The target is an archaeal ArnR1-like winged helix-turn-helix domain-containing protein.

Target sequence: MSEKRRGKLEIIADILRSIQSKNGRIKPTHLLYKSNLSHAKLKEYIDVLMKKGMIEEKQEKGKKIFLMKELGYKFLLEFERIKEFSDSFGL

Starting binder sequence: YKEQALKVLKKYGMNEHFDEALDFFDEGMTEEQAIKKILENILDFINYGKKLLAEEDESDDVYQELKKQLKDAEKAYKEILAIYLKVIS

A model of the two together, with the target as the first chain:
């Protein structure tokens, strides 16, 4: 039986959960560790999330950090509600 | 050879790389092409991760965990490279 591909939305949710787990602020080292993605793939998702206004990039003391934005929190909240609903029906 | 390469990725807990590898095989790549791509992605992950660790203090709370993850990725790379060499022989 072939493995089911994890959906794009679930990968996005995992990235946002990682940032949320760090109180809305995550270093690239921490994000790479938590995402387990290749550099190219992580960059691809990060670029999309920034373009959509869910996260932003900032420099703190000369080091890059990613910040969760209001839309990112809203997306994650709605994703978790949809997942909880789906789980209650065994989906 | 597909199943062997995928098994290595699971063995080392590289679940997102596993999912990417499934796409390579499902999108019509030959075993040679797909396994080569898997190796390239693992190497990219290793190189970028080492660059990031060079900028971190060893006291950082995920430093040792990312270092372990990169060592596991290096082991996966070696095992999948051995598979790749059989594919192209």
């Amino acid at each position: 039986m072939s493995e089911k591909r994890r959906g794009k939305l679930e990968i996005i949710a995992d990235i946002l959960r990682s940032i949320q787990s760090k109180n809305g602020r995550i270093k690239p080292t921490h994000l790479l560790y938590k995402s387990n993605l290749s550099h190219a793939k992580l960059k691809e998702y990060i670029d999309v999330l920034m373009k959509k206004g869910m996260i932003e990039e900032k420099q703190e003391k000369g080091k890059k950090i990613f910040l969760m934005k209001e839309l990112g929190y809203k997306f994650l909240l709605e994703f978790e509600r949809i997942k909880e609903f789906s789980d209650s029906f065994g989906l | 050879y597909k199943e062997q390469a995928l098994k290595v990725l699971k063995k080392y807990g590289m679940n997102e790389h596993f999912d990417e590898a499934l796409d390579f095989f499902d999108e019509g790549m030959t075993e040679e092409q797909a396994i080569k791509k898997i190796l390239e992605n693992i190497l990219d992950f290793i190189n970028y991760g080492k660059k990031l660790l060079a900028e971190e203090d060893e006291s950082d709370d995920v430093y040792q965990e990312l270092k372990k993850q990169l060592k596991d990725a290096e082991k996966a790379y070696k095992e999948i490279l051995a598979i790749y060499l059989k594919v192209i022989s």

All structures and changes in binding described here are computed predictions, not laboratory measurements.

What happens when the starting binder, the first baseline, receives E56→N/D60→E/L66→M?

Prediction: The substitutions are expected to reduce affinity, so the baseline stays. In a binder loop, E56 and D60 both form salt bridges with target K27 and hydrogen-bond to target T29 and H30, respectively. N56 only rests against T29, and E60 has no steady partner. In helix 4, M66 adds a contact with target L32. Binder D57 takes up K27, but this may not repay the loop's losses.

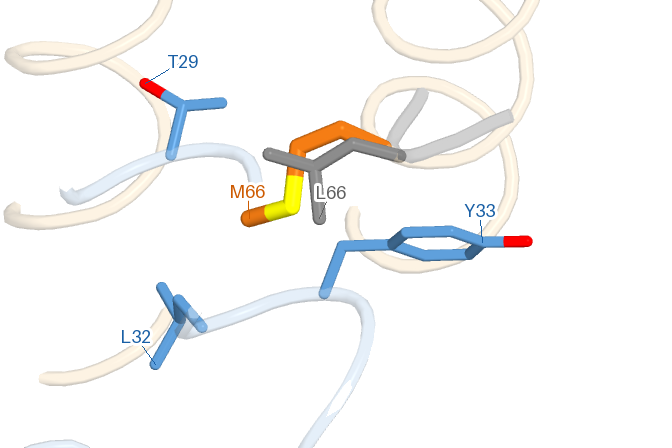
Binder L66→M, with the old side chain gray, the new one orange, and target T29, L32 and Y33 blue. Only one of the repeated predictions is pictured each time, with dashes for its possible hydrogen bonds; some don't hold up in repeat predictions, and the text doesn't count them.

How does the binder fare with E16→S/D44→H/D60→V?

Prediction: It is far less likely to bind, by the model, and is set aside. Three binder acids disappear: E16, paired with target R6; D44, hydrogen-bonded to the backbone of target H39 and A40; and D60, paired with target K27. The variant cannot be placed reliably, so its contacts are unknown, but losing three separate polar anchors is a plausible cause.

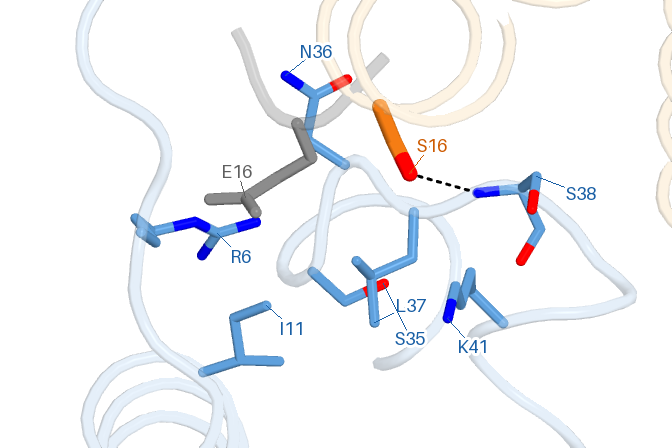
Binder E16→S near target R6, N36, L37 and S38.

What is the effect of E20→K/Y48→M/D61→R?

Prediction: The set is predicted to be very harmful and is dropped. In the baseline, E20 lies against target K41, Y48 covers target L32 and H39, and D61 pairs with target K22. No dependable arrangement emerges for the variant. Two charge reversals beside lysines could cause repulsion, and methionine lacks tyrosine's broad ring.

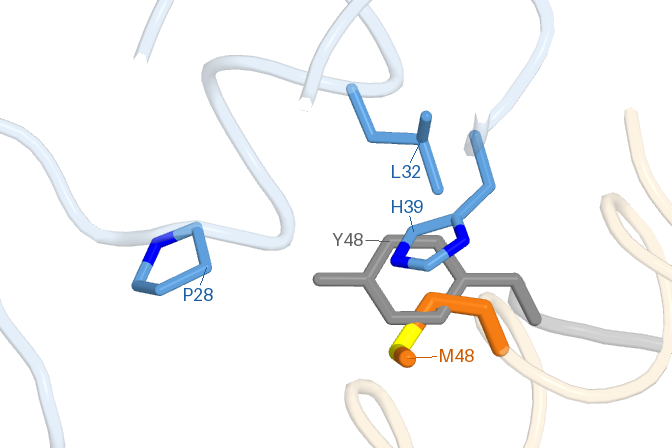
Binder Y48→M with target P28, L32 and H39.

Where does F45→L/E65→P/K68→N leave the design?

Prediction: It is superior by the score and becomes the baseline. In helix 3, L45 touches target L32, as the phenylalanine does. In helix 4, P65 keeps the contact with target Y33, and position 68 has no steady partner in either form. A few contacts elsewhere vanish, including the salt bridge from binder D61 to target K22, so the contacts do not explain the gain.

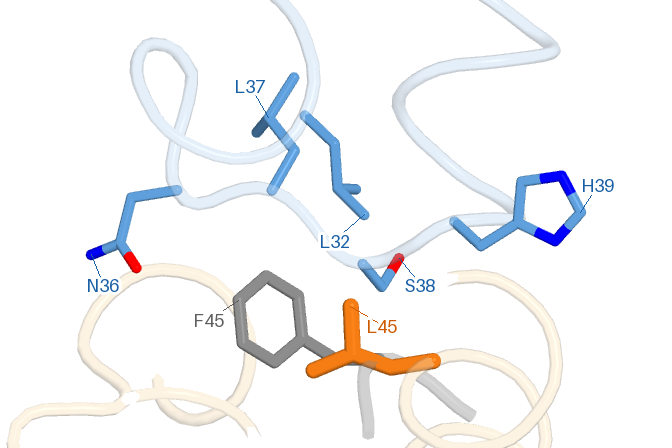
Binder F45→L beside target L32, S38 and H39.

Does N15→P, in helix 2, make a difference?

Prediction: It is predicted to be harmless but no improvement, and the baseline keeps N15. The asparagine rests on target M1, whereas proline only grazes target N36. The contact with the very end of the target chain therefore seems to matter little.

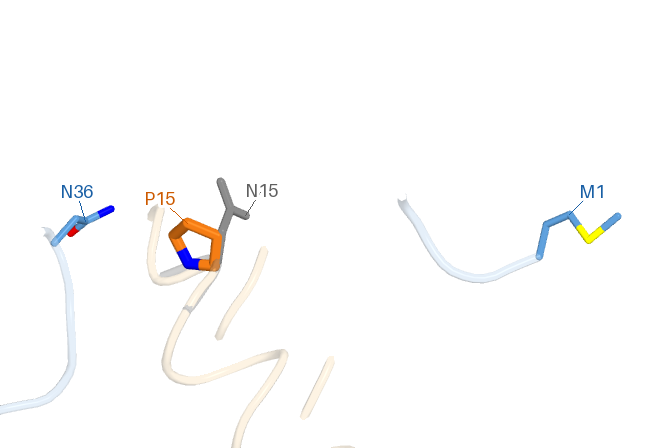
Binder N15→P with target M1 and N36.

What follows from V62→G, in helix 4?

Prediction: Affinity is expected to stay about the same, and the substitution is not adopted. Valine lies against target T29, H30 and Y33, while glycine offers a backbone hydrogen bond to H30. Elsewhere, binder K10, G13 and D61 gain polar contacts with target E3, N36 and K22, respectively, which may offset the lost packing.

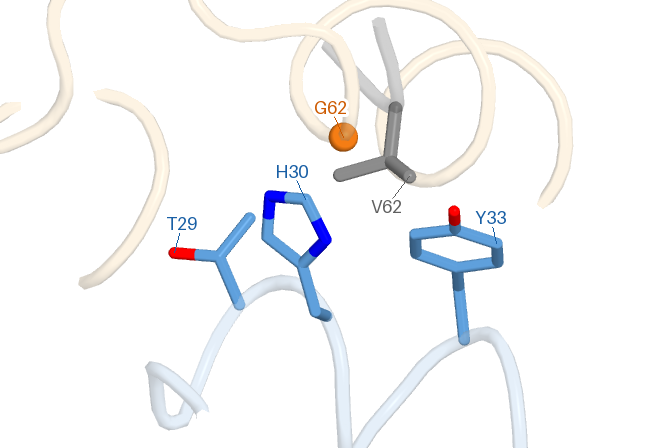
Binder V62→G facing target T29, H30 and Y33.

How does H17→F/D23→I/E56→V compare with the baseline?

Prediction: It is far inferior by the score and is discarded. Binder F17 still touches target S38, and V56 still touches target T29. However, the salt bridges from D23 to target R5 and from E56 to target K27 are gone, along with the hydrogen bond to T29. Binder E20 also lets go of target S38 and K41. Nonpolar side chains seem a poor exchange for acids facing these basic residues.

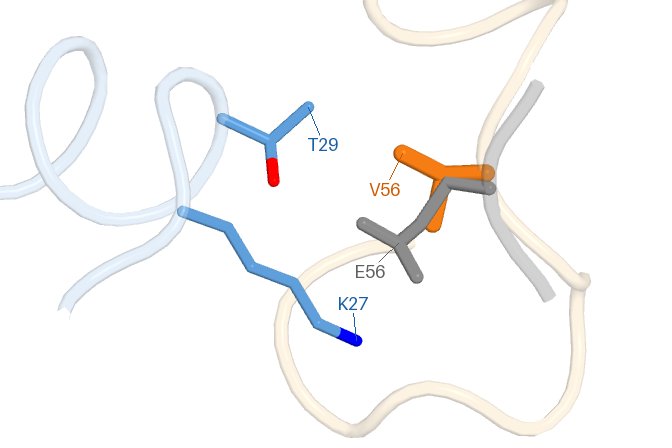
Binder E56→V next to target K27 and T29.

What does a round with N15→I/E20→Y/D44→Y give?

Prediction: It is expected to reduce affinity sharply, leaving the baseline in place. There, N15 touches target M1, E20 hydrogen-bonds to target S38, and D44 hydrogen-bonds to target H39. The variant's position on the target is too uncertain to read. Bulky rings may fit badly where the two acids sit, though this round cannot separate their effects.

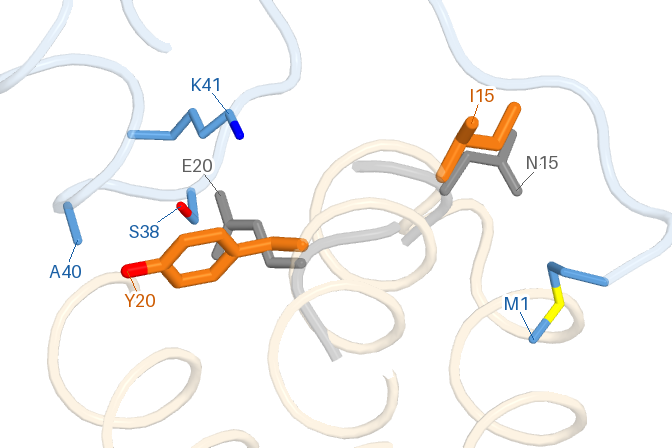
Binder E20→Y and N15→I with target M1, S38, A40 and K41.

How does the design respond to E16→R/E56→D/L66→R?

Prediction: It is much less likely to bind, by the model, and the set is not kept. Binder R16 trades the salt bridge with target R6 for one with target D14 and hydrogen-bonds to target S35 and N36. D56 holds target K27 but leaves target T29, to which R66 now hydrogen-bonds. Meanwhile, binder D19 and D23 lose target R5, and L52 loses target L32. Those losses, or the added positive charge near a basic surface, may outweigh the new contacts.

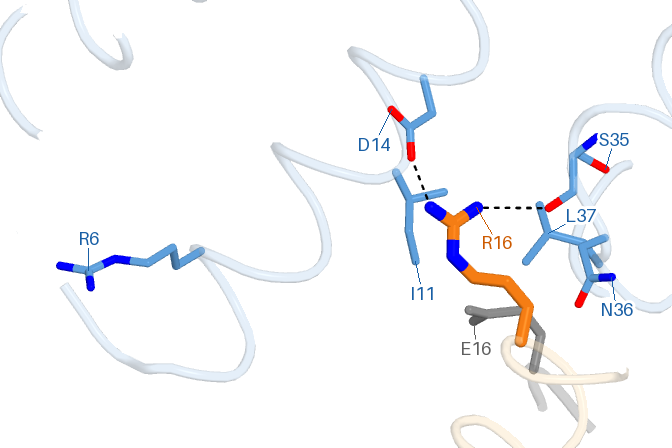
Binder E16→R among target R6, D14, S35 and N36.

What comes of E16→G/D19→W/P65→Q?

Prediction: The trio is expected to enhance affinity and is carried into a new baseline. Binder G16 gives up the salt bridge with target R6, but its backbone hydrogen-bonds to the backbone of target N36, and binder G13 bonds to N36 too. W19 spreads over target K4 and R5, where aspartate touches only R5, and Q65 stays on target Y33. Glycine may let helix 2 approach more closely while tryptophan covers the long basic side chains, but no one substitution can be credited.

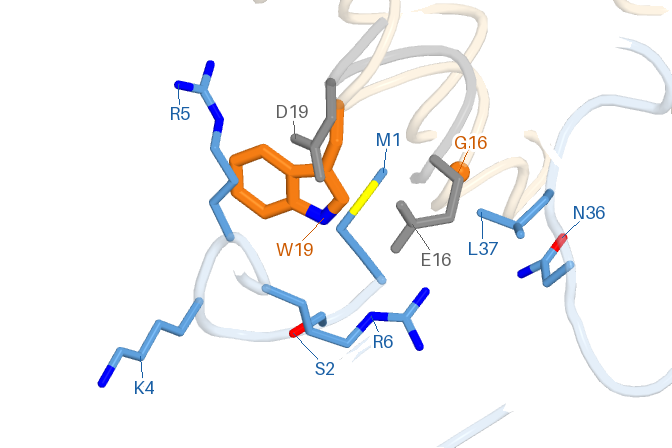
Binder E16→G and D19→W with target K4, R5, R6 and N36.

What about exchanging one acid for another, in E20→D/D23→E/E56→D?

Prediction: The variant is about level by the score, so the baseline stands. Binder D20 keeps a hydrogen bond to target S38 but leaves target K41, and E23 pairs with K41 in place of target R5. D56 still forms a salt bridge with target K27 and hydrogen-bonds to target T29. With the charges preserved, these changes in length appear to be accommodated.

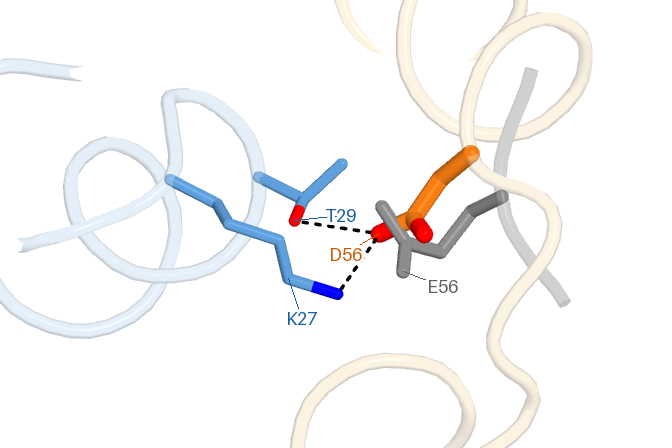
Binder E56→D beside target K27 and T29.

How does E20→Q/D61→N/V62→M turn out?

Prediction: It is predicted to be harmful and goes no further. Binder Q20 retains a hydrogen bond to target S38 but loses that residue's backbone and target K41. N61 only brushes target K22 and H30, where aspartate makes a salt bridge and a hydrogen bond. M62 keeps H30 and moves from target Y33 to K34. Neutralizing two acids near lysines is a possible cause.

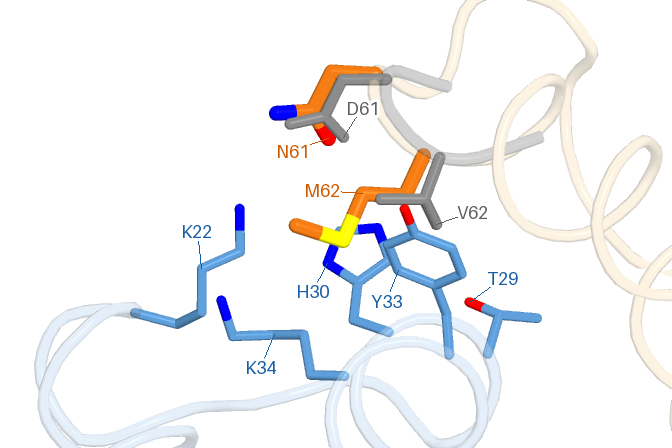
Binder V62→M and D61→N near target K22, H30, Y33 and K34.

What does E20→Y do on its own?

Prediction: The binder is less likely to bind, by the model, so E20 stays. Tyrosine still lies against target K41 but makes neither of glutamate's hydrogen bonds to target S38. This isolated substitution suggests that packing is not enough at this spot in helix 2, where a carboxylate can accept hydrogen bonds and complement the nearby lysine.

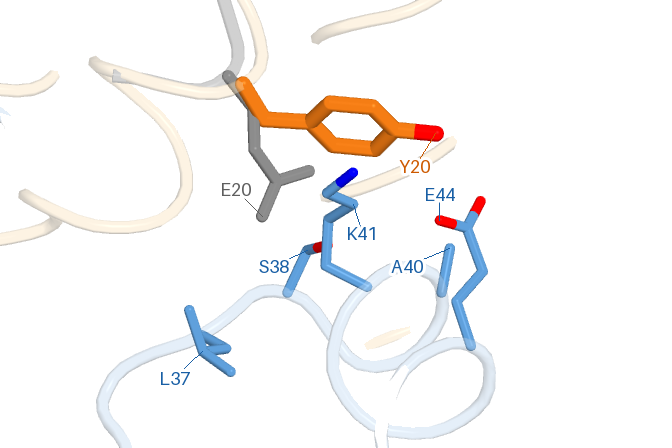
Binder E20→Y with target S38, A40 and K41.

Where does M14→S/N41→I/V62→A rank?

Prediction: It is far inferior by the score and is left behind. Binder M14 and N41 only skim the target, and their replacements make no steady contact. A62 keeps target H30 but loses Y33. The backbone bonds from binder G13 and G16 to target N36 also disappear, as does the bond from D60 to H30. Since glycine at 62 is tolerated in an earlier baseline, indirect effects of the other two substitutions may matter more.

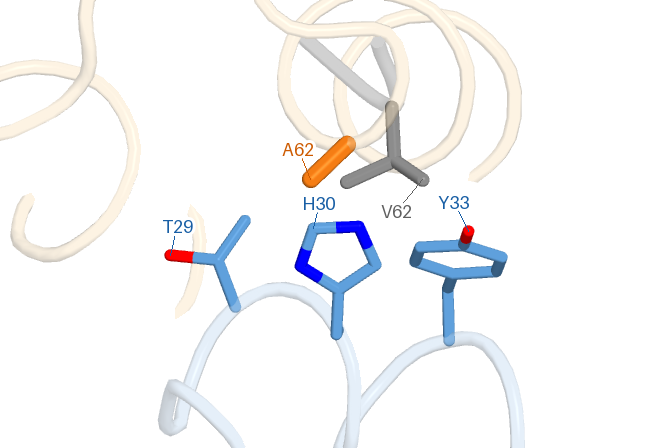
Binder V62→A facing target T29, H30 and Y33.

What is the result of G16→Q/Y48→F/E56→Y?

Prediction: The set is expected to reduce affinity greatly and is not adopted. In the baseline, G16 bonds to the backbone of target N36, Y48 lies on target L32 and H39, and E56 pairs with target K27. The variant yields no trustworthy complex. Crowding at 16, the missing hydroxyl at 48 and the lost charge at 56 are all possible contributors.

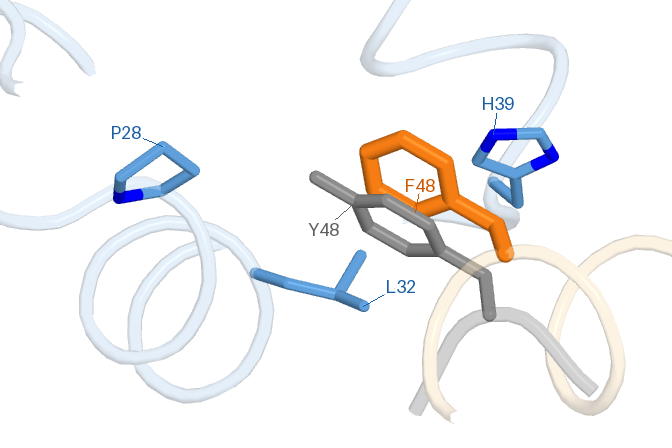
Binder Y48→F alongside target P28, L32 and H39.

How does L45→W/E55→D/Q69→Y affect the binder?

Prediction: It is predicted to be harmful, and the baseline holds. Binder W45 keeps target L32 and reaches target S38 and the backbone of L37, while D55 preserves a backbone bond to target K63. Y69 exchanges a hydrogen bond to target N36 for packing against target Y33. Binder D60 loses target H30, and E20 loses the S38 backbone, so the two large rings may unsettle other polar contacts.

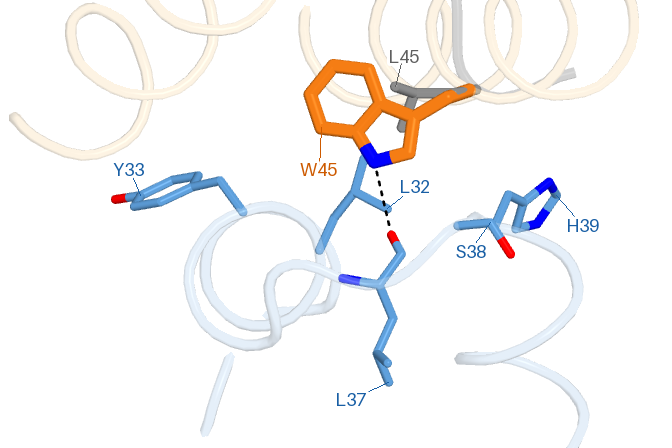
Binder L45→W among target L32, L37, S38 and H39.

What happens with D44→H alone?

Prediction: The design is far less likely to bind, by the model, and D44 is retained. From helix 3, the aspartate both hydrogen-bonds to target H39 and sits against it, whereas histidine makes only glancing contact. The size of this isolated effect suggests that a compact, negatively charged acceptor here is a central anchor.

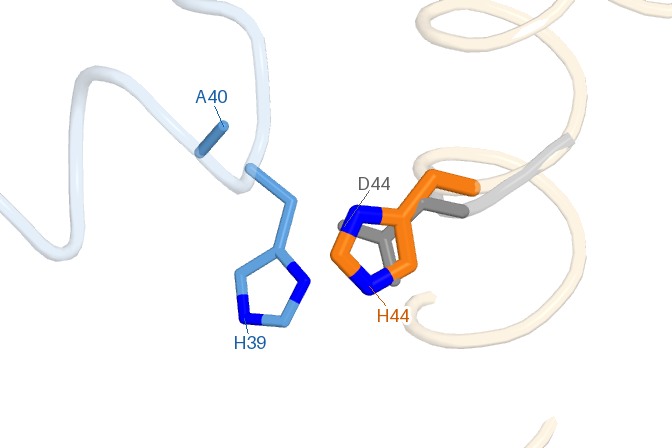
Binder D44→H next to target H39 and A40.

What happens with L45→T alone?

Prediction: The substitution is predicted to be helpful and joins the baseline. Leucine rests on target L32, while threonine lies against target S38 and hydrogen-bonds to the backbone of target H39. Binder L66 now covers L32, and Q69 settles against target Y33. A small hydroxyl-bearing side chain appears to satisfy the target's backbone while leaving the nonpolar patch to helix 4.

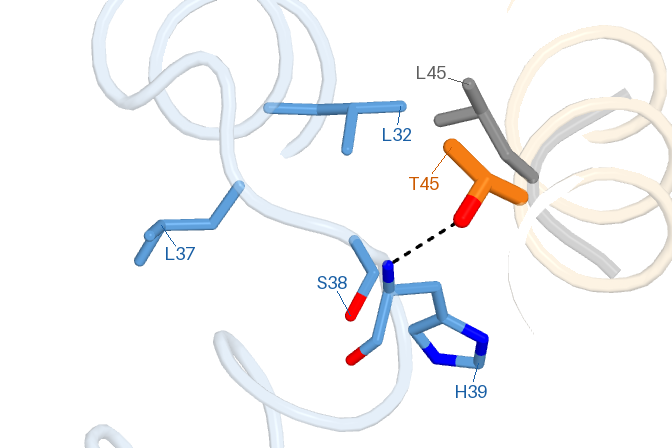
Binder L45→T with target L32, S38 and H39.

What does T45→R/Y48→L/L66→Y bring?

Prediction: It is expected to reduce affinity substantially and is not kept. Binder R45 leaves target S38 and H39 for Y33 and N36, and L48 keeps target L32 but swaps H39 for Y33. Y66 stays on target Y33 while moving from T29 and L32 to H30 and K34. The whole binder shifts, and its W19 loses target K4 and R5. The larger residues at 45 and 66 may push it out of register.

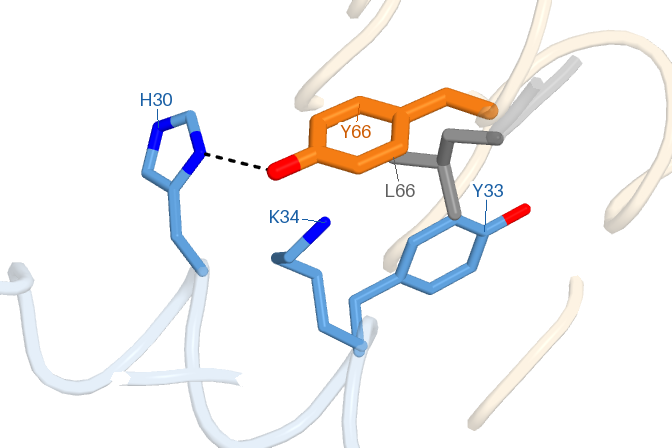
Binder L66→Y near target H30, Y33 and K34, with the old binder overlaid on the new pose.

Which design ranks highest overall?

Prediction: The baseline carrying E16→G/D19→W/F45→T/E65→Q/K68→N ranks first. It is far superior to the start by the score, and its interface is modelled with confidence.

Final binder sequence: YKEQALKVLKKYGMNGHFWEALDFFDEGMTEEQAIKKILENILDTINYGKKLLAEEDESDDVYQQLKNQLKDAEKAYKEILAIYLKVIS

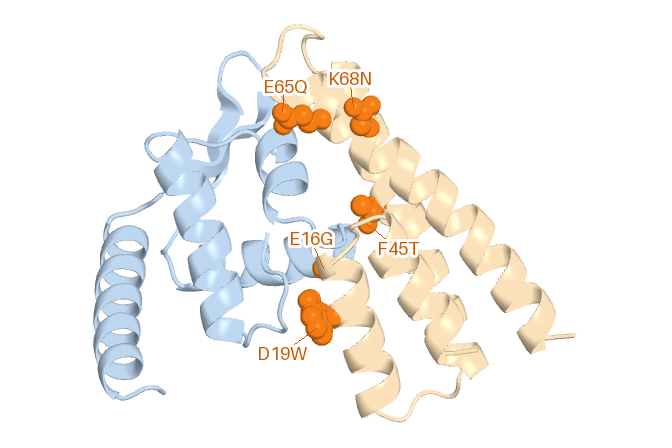
The whole final complex, with the target pale blue, the binder pale orange and the side chains that differ from the start as orange spheres.

What does this target want from a binder?

The predictions favor acids and hydrogen-bond partners arranged around a nonpolar patch. Single substitutions give the clearest evidence: aspartate at binder position 44 for target H39, threonine at 45 for the H39 backbone, and glutamate at 20 for target S38 and K41.

Combined substitutions give more tentative support to acids at binder positions 23, 56 and 60, facing target R5 and K27, and to glycine at 16 with tryptophan at 19, beside target N36 and the K4 and R5 pair. Binder Y48, L52 and L66 supply aromatic and aliphatic packing around target L32, while the side chains at binder positions 15 and 62 seem less critical.

The predictions disfavor histidine at 44 and tyrosine at 20. They also argue against removing several interface acids at once, adding positive charge opposite the target's basic residues, and replacing binder Y48, although these are only tested in combination.